# An antibody Fv against snaclec macrovipecetin subunit alpha

The target, snaclec macrovipecetin subunit alpha: DCPSDWSSHEEHCYKVFRLFKTWEEAEKFCTQQVNGWHLASIESVEEANFLAELVPKTLIKSKYHVWIGLRDQSERQQCSSHWTDGSAVSYEKVVRFTKCFGLNKDKGYLEWVTLPCEDKNPFICKSWVPH

The starting Fv, numbered sequentially along each chain: VH: EVQLVQSGPEVKKPGASIKVSCRASGYSFKYYAITWVRQAPGQGLEWMGWILPVIDFTNSAQKFQGRVTMTTDTSTSTAYMEVRSLRSDDTAVYYCARQNLFPFFPDNRIYWGQGTLVTVSS VL: DIVMTQSPLSLPVTLGQPASISCRSSRGILNSIGFTSLNWFQQRPGQSPRRLIHNISNRVSGVPDRFSGSGSRTDFTLKISRVEAEDVGVYYCMQDLESPYTFGQGTKVEIK

Folding the sequences together gives this model.
């Protein structure tokens, strides 16, 4: 079962944190949790829309976008982006990261948006359900 | 497997209303948008809008706002689309479709209902 | 509204030969995460539409590789490398960047 005050969906646990961190700080925060937690990957439409339901319950009337576990490289478009928990939409070698992705507050968290990675935003951590 | 089954064809007079149903099965209904598209006889496709059941949110073309209402009933996994104050130029086949709103995901297949012919004639 | 303009509107083709359909959007349709909101649909006679391609060139699962998409910014092309009898129908480009989502007028593909 998921830890107390975490939300369950399928075989994963999720928590929205009302903390304001850069993307990298948020990822480090998630990974410092036991059980290999990361900024949330989103692997299906169903999961994406579950998160769009979840976020407003924690971030009532928030004016901030919400970090997810995706960032992109700036150089050539050799490959797109990777989820930090090892889940892949498409994955490739890394050069440098110049933009990061969040859930778009202005679209009800139903769409993603690219943001400067140094912006401070709330974020979502995701892990597998412990045994 | 994903299936969308629509209500049968109807003939209506101008000024009446029509409510087309779209019963979904084979997937978790509340987490996927239902899109409505119509096609007048011999014409192209026209997007009307979509509704996402999990947050009861709609996005519809401005030309239909005021006359078209989209709703869902999650207990029966059914979406509804109602057109009020029908005119002859509302004669069309009306389709529902389960649509992926996110461009990233590799499974971007759209599943369509069979279509519902609505004929508006005086 | 974003206007999608197709050419040609009627395309008679010989079996086994290539076919090409153009689509132009009235403005750029790049979304906020770097994807181009350009889709291609096929509607066979008497059937519901089906999506063939999204994001300019990404084939939907189950679509034969004789279908390919290309383009950038506002100019897009759907190609069928070797037309088969089952490819008869009407093809639409569509943008889903902004409401209202809009389709092109359609291109009717027929066998000569």
């Amino acid at each position: 079962d998921c830890p107390s005050d975490w939300s369950s969906h399928e075989e994963h646990c999720y928590k929205v944190f009302r903390l304001f961190k850069t993307w990298e700080e948020a990822e480090k925060f998630c990974t410092q949790q036991v059980n290999g937690w990361h900024l949330a990957s989103i692997e299906s439409v169903e999961e994406a829309n579950f998160l769009a339901e979840l976020v407003p319950k924690t971030l009532i009337k928030s004016k901030y976008h919400v970090w997810i576990g995706l960032r992109d490289q700036s150089e050539r478009q050799q490959c797109s982006s990777h989820w930090t928990d090892g889940s892949a939409v498409s994955y490739e070698k890394v050069v440098r990261f110049t933009k990061c992705f969040g859930l778009n507050k202005d679209k009800g968290y139903l769409e993603w948006v690219t943001l400067p990675c140094e912006d401070k935003n709330p974020f979502i951590c995701k892990s597998w359900v412990p045994h | 497997e994903v299936q969308l089954v629509q209500s049968g064809p109807e003939v209506k007079k101008p000024g009446a209303s029509i409510k087309v149903s779209c019963r979904a099965s084979g997937y978790s209904f509340k987490y996927y948008a239902i899109t409505w598209v119509r096609q007048a006889p011999g014409q192209g496709l026209e997007w009307m809008g979509w509704i996402l059941p999990v947050i009861d949110f709609t996005n519809s073309a401005q030309k239909f706002q005021g006359r078209v209402t989209m709703t869902t009933d999650t207990s029966t996994s059914t979406a509804y689309m109602e057109v009020r104050s029908l005119r002859s130029d509302d004669t069309a086949v009306y389709y529902c479709a389960r649509q992926n709103l996110f461009p990233f995901f590799p499974d971007n297949r759209i599943y369509w209902g069979q279509g519902t012919l609505v004929t508006v004639s005086s | 509204d974003i206007v999608m303009t197709q050419s040609p509107l009627s395309l008679p083709v010989t079996l086994g030969q290539p076919a090409s359909i153009s689509c132009r959007s009235s403005r750029g349709i790049l979304n906020s995460i770097g994807f181009t909101s350009l889709n291609w649909f096929q509607q066979r006679p008497g059937q519901s539409p089906r999506r063939l391609i999204h994001n300019i060139s990404n084939r939907v699962s189950g679509v034969p590789d004789r279908f390919s998409g290309s383009g950038s910014r506002t100019d897009f092309t759907l190609k069928i490398s070797r037309v088969e009898a089952e490819d008869v129908g009407v093809y639409y480009c569509m943008q889903d960047l902004e409401s209202p989502y809009t389709f092109g007028q359609g291109t009717k593909v027929e066998i000569k």

All structures and outcomes described here were computed, and none was confirmed by experiment.

1. The VH F102->Q variant was predicted to bind less tightly than the starting Fv. In CDR-H3, the phenylalanine had rested against target A48, L110 and W112, whereas the glutamine variant could not be placed reliably. In this background, the loss of a nonpolar ring apparently went uncompensated. The starting Fv remained the working design.

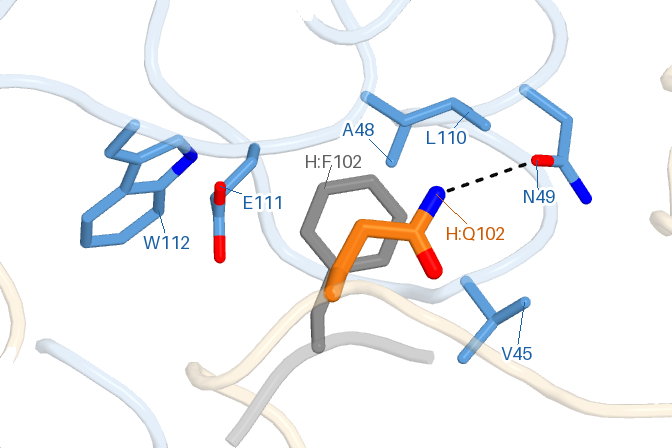
VH F102->Q beside target A48, N49, L110 and W112, with the old side chain gray, the new one orange and the target's residues blue. These views use one predicted model apiece and draw its polar contacts as dashes; the text goes by what most predictions agree on, which may be fewer bonds.

2. Once VL I33->F was in the sequence, predicted affinity was lower. This CDR-L1 isoleucine had covered the target's strand residues F101, W112, V113 and T114, and its replacement left the binding mode uncertain. The rigid ring may have fitted poorly among the neighbours it had in this variant, which was set aside.

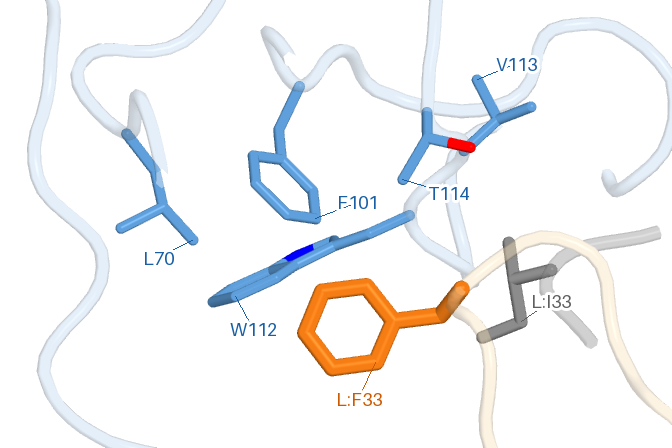
VL I33->F beside target L70, F101, W112, V113 and T114.

3. The computed binding call for VH F104->Y/VL I33->F was a gain, and both mutations were kept. VH F104 had touched target L70 and W112; the tyrosine stayed against W112 and hydrogen-bonded to its backbone. VL F33 retained target F101 and W112, exchanged packing on V113 and T114 for L70, and bonded to T114 through its own backbone. Two hydrogen bonds disappeared, from VH S28 to target E46 and from VL S32 to the target W112 backbone. Since VL F33 alone had been unfavorable, the tyrosine probably either outweighed its cost or helped it fit.

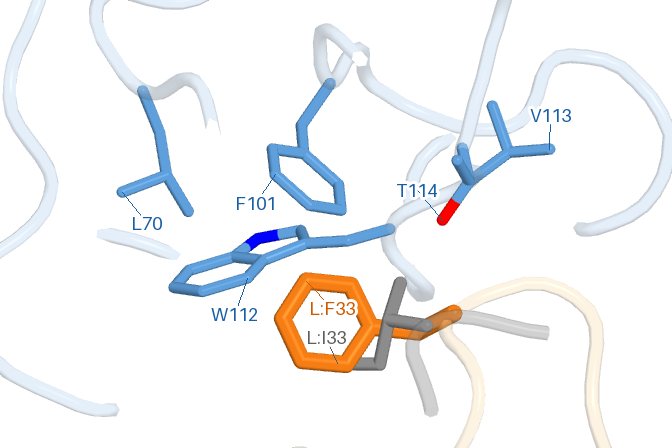
VL I33->F in the double mutant, with target L70, F101, W112, V113 and T114.

4. If tested, VL S32->R was expected to come out far behind the working design. The serine had lain against target V113, its backbone hydrogen-bonded to that of target T114. No dependable complex emerged with arginine. Such a close approach between main chains probably left little room for a long, charged side chain, and serine stayed.

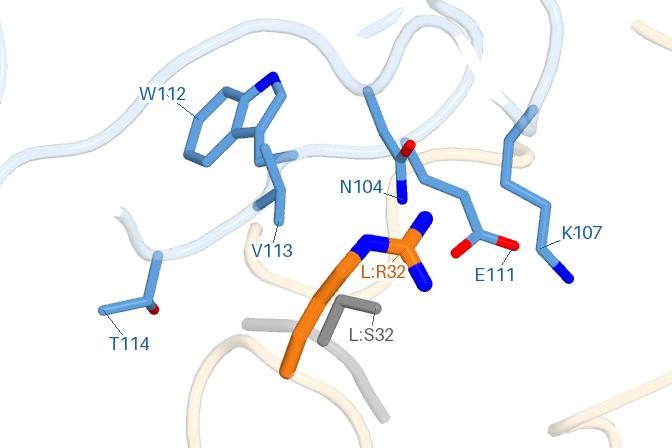
VL S32->R laid onto the earlier design's pose, near target N104, K107, V113 and T114.

5. VH F57->K/VH Q99->S was evaluated next, and the resulting Fv was modelled as a tighter binder than the working design. In CDR-H2, F57 had only grazed target L110, while lysine packed against it, presumably through its methylene groups. Neither residue at VH 99 made a lasting target contact, and VL S32 recovered its bond to the target W112 backbone. Better packing or an indirect adjustment of CDR-H3 could have contributed. The mutations were not separated, and both were carried forward.

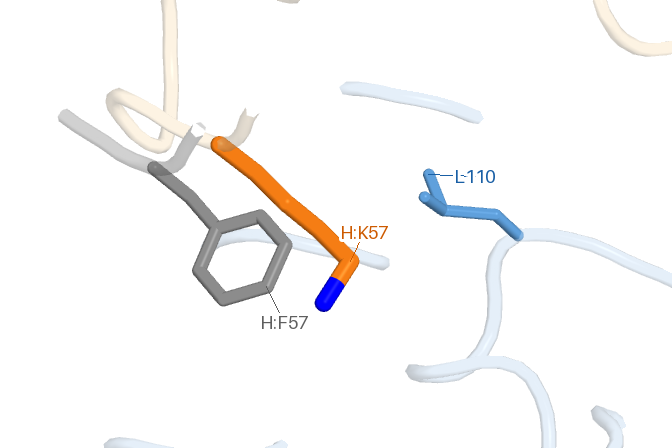
VH F57->K beside target L110.

6. The VH K30->G/VH Y31->F variant was predicted to bind far less tightly than the working design and was dropped. In CDR-H1, K30 had scarcely reached target E53, but Y31 had packed against target H9, E46, N49 and F50, with a hydrogen bond from its backbone to N49. The variant had no well-defined placement. Removing the tyrosine hydroxyl, loosening the loop with glycine, or both could have been responsible.

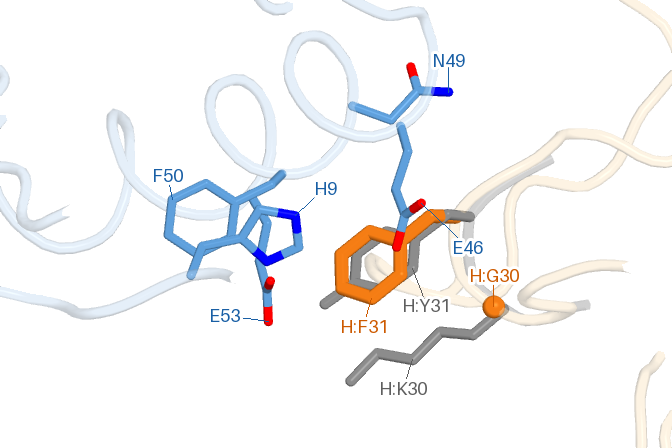
VH K30->G/VH Y31->F beside target H9, E46, N49, F50 and E53.

7. With VH I55->V in the sequence, predicted affinity was about unchanged. The CDR-H2 isoleucine had bridged target E53 and L110. Valine, one carbon smaller, sat against the target's helical residues A52 and E53, and VH K57 also lost touch with target L110. The new contact seemed to offset those lost, and the working design kept isoleucine.

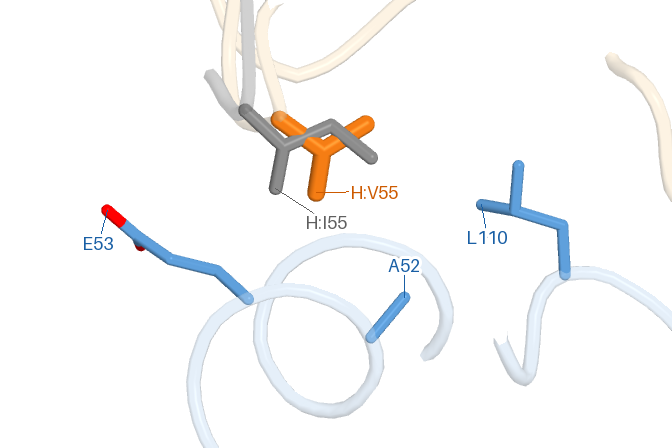
VH I55->V beside target A52, E53 and L110.

8. For VH F105->W/VL F33->M, the computed binding call was a loss. In CDR-H3, F105 had contacted target I42, E43, S44, V45 and W112; tryptophan held the first four but traded W112 for A48. The VL methionine kept target F101 and W112 and added V113, giving up L70 and the bond to T114. VH F102 gained a contact with target E111. Either the bulkier indole or the more flexible methionine might have spoiled the fit around target W112, and neither was kept.

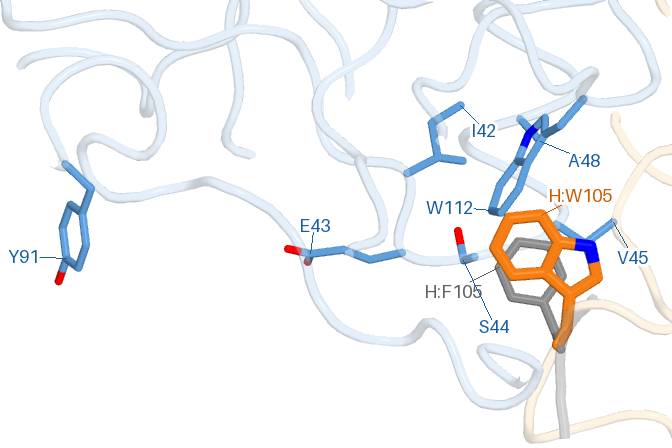
VH F105->W among target I42, E43, S44, V45, A48 and W112.

9. VH Y31->L/VL F35->I was expected to fall far behind the working design in a binding test. The variant, which was discarded, could not be positioned with confidence. VL F35 had made no persistent target contact, so suspicion fell on replacing the broad ring of VH Y31, which had spanned target H9, E46, N49 and F50. A change in the support of CDR-L1 nevertheless remained possible.

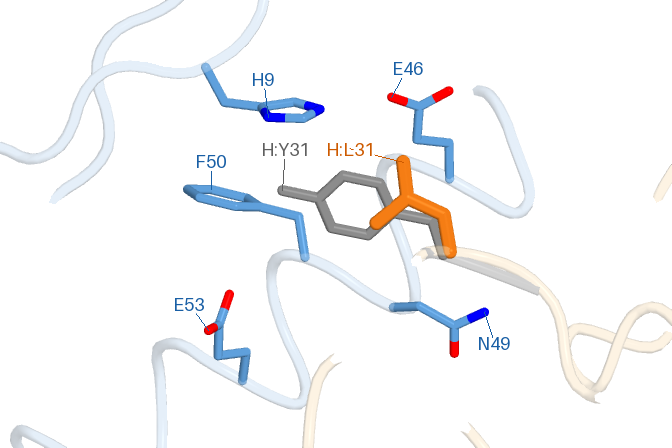
VH Y31->L laid onto the earlier design's pose, near target H9, E46, N49 and F50.

10. When VH Y31->N/VH F105->L was evaluated, the prediction was a far looser binder than the working design. It removed two aromatic rings, one from beside target H9 and F50 and the other from the patch around target I42, V45 and W112. No reliable binding mode remained. The smaller side chains probably could not cover these surfaces, although their individual costs were unknown, and both were rejected.

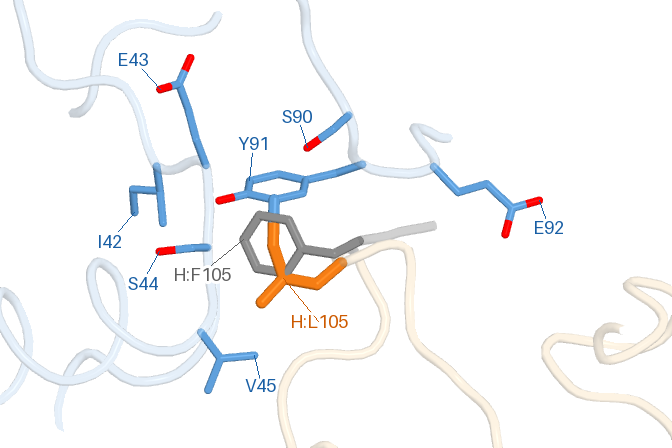
VH F105->L near target I42, E43, S44, V45 and Y91.

11. The VH I55->F/VH N100->D variant was predicted to bind less tightly than the working design and was not retained. VH F55 kept target E53 and L110 and added A52, VH D100 touched target V45 as asparagine had, and VH F102 also reached V45. These contacts did not explain the loss. One possibility was the cost of placing a carboxylate against a nonpolar residue on an already acidic stretch of the target.

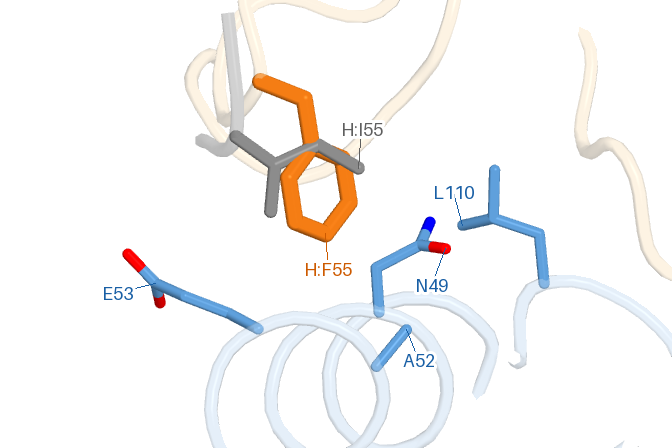
VH I55->F beside target N49, A52, E53 and L110.

12. Once VH F102->Q was introduced into the current working design, predicted affinity was higher, and the mutation was kept. Glutamine gave up the ring's contact with target W112, stayed against A48 and L110, and hydrogen-bonded to N49 and the L110 backbone. VH L101 came onto target L110 as VH L52 and K57 left it, and VH Y31 stopped packing against target N49. The same mutation had been unfavorable in the starting Fv, which suggested that the intervening changes let the amide reach its polar partners.

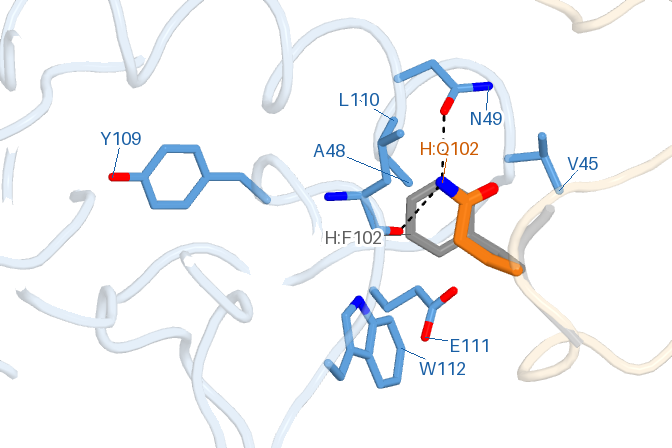
VH F102->Q among target V45, A48, N49, L110 and W112.

13. The computed binding call for VH N100->R/VL L97->W was a large loss. VH N100 had rested on target V45, while VL L97, in CDR-L3, had only brushed target K107. The variant's position on the target was uncertain. Both replacements added considerable bulk, so crowding at either site was plausible, and the working design stood.

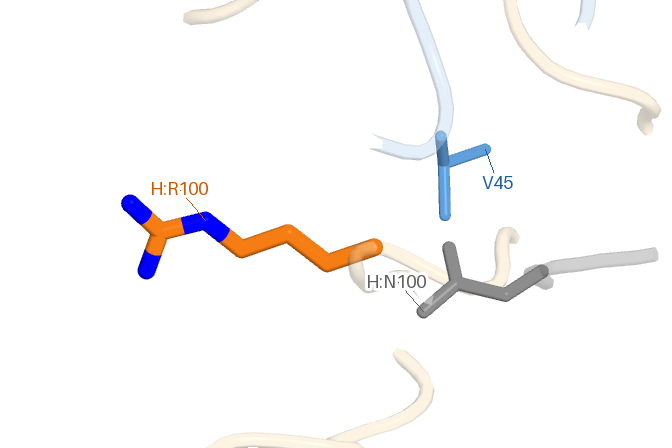
VH N100->R laid onto the earlier design's pose, beside target V45.

14. If tested, VH F105->Y was expected to come out ahead of the working design, and it was adopted. Tyrosine preserved the packing on target I42, S44, V45 and W112, exchanged E43 for A48, and added a hydrogen bond to W112. VH D107 newly contacted target S44 and V45 and bonded to the V45 backbone. Packing was lost between VH L101 and target L110, VH Q102 and target A48, and VL S32 and target V113. The new polar interactions apparently outweighed these losses.

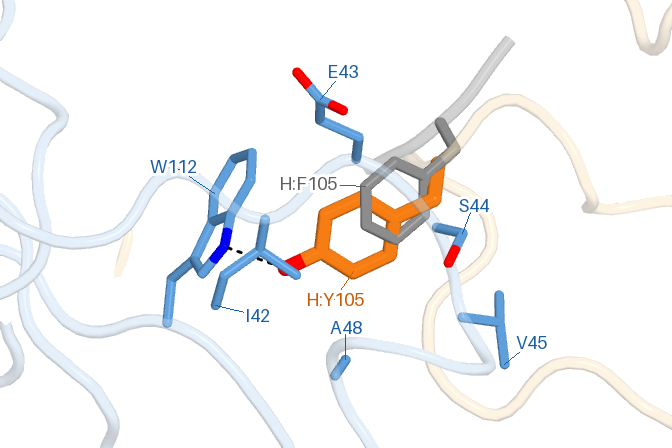
VH F105->Y among target I42, E43, S44, V45, A48 and W112.

The best design combined VH F57->K/Q99->S/F102->Q/F104->Y/F105->Y with VL I33->F. It had a confidently modelled interface and was predicted to bind far more tightly than the starting Fv.

Its sequence: VH: EVQLVQSGPEVKKPGASIKVSCRASGYSFKYYAITWVRQAPGQGLEWMGWILPVIDKTNSAQKFQGRVTMTTDTSTSTAYMEVRSLRSDDTAVYYCARSNLQPYYPDNRIYWGQGTLVTVSS VL: DIVMTQSPLSLPVTLGQPASISCRSSRGILNSFGFTSLNWFQQRPGQSPRRLIHNISNRVSGVPDRFSGSGSRTDFTLKISRVEAEDVGVYYCMQDLESPYTFGQGTKVEIK

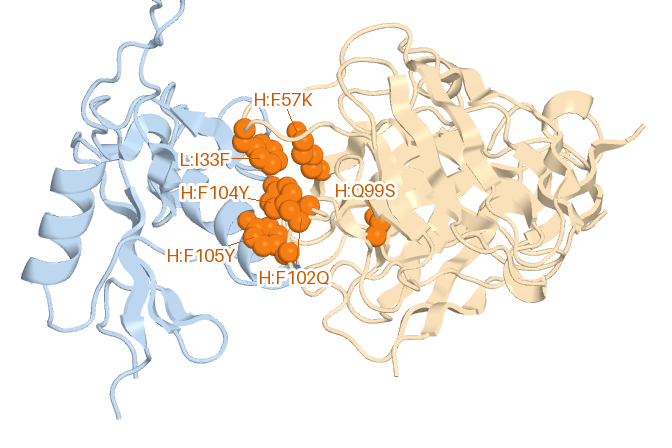
The whole final complex, with the target pale blue, the binder pale orange and the side chains that differ from the start as orange spheres.

The predictions favored a binder that surrounded target W112 with the aromatic rings of VH Y104, VH Y105 and VL F33, and supplemented that packing with hydrogen bonds. Tyrosine was preferred to phenylalanine at VH 105, and an amide at VH 102 linked target N49 to the L110 backbone. Context mattered, since VH Q102 and VL F33 were each unfavorable when placed alone in the starting Fv.

Around this core, the favored design kept tyrosine at VH 31 against target H9, E46 and F50, a small serine at VL 32 beside target T114, and a neutral asparagine at VH 100 against target V45. Either isoleucine or valine served at VH 55. The predictions argued most directly against arginine at VL 32. They also disfavored variants that replaced VH Y31, put leucine or tryptophan at VH 105, or introduced a charge at VH 100, although each of those changes was seen only alongside a second mutation.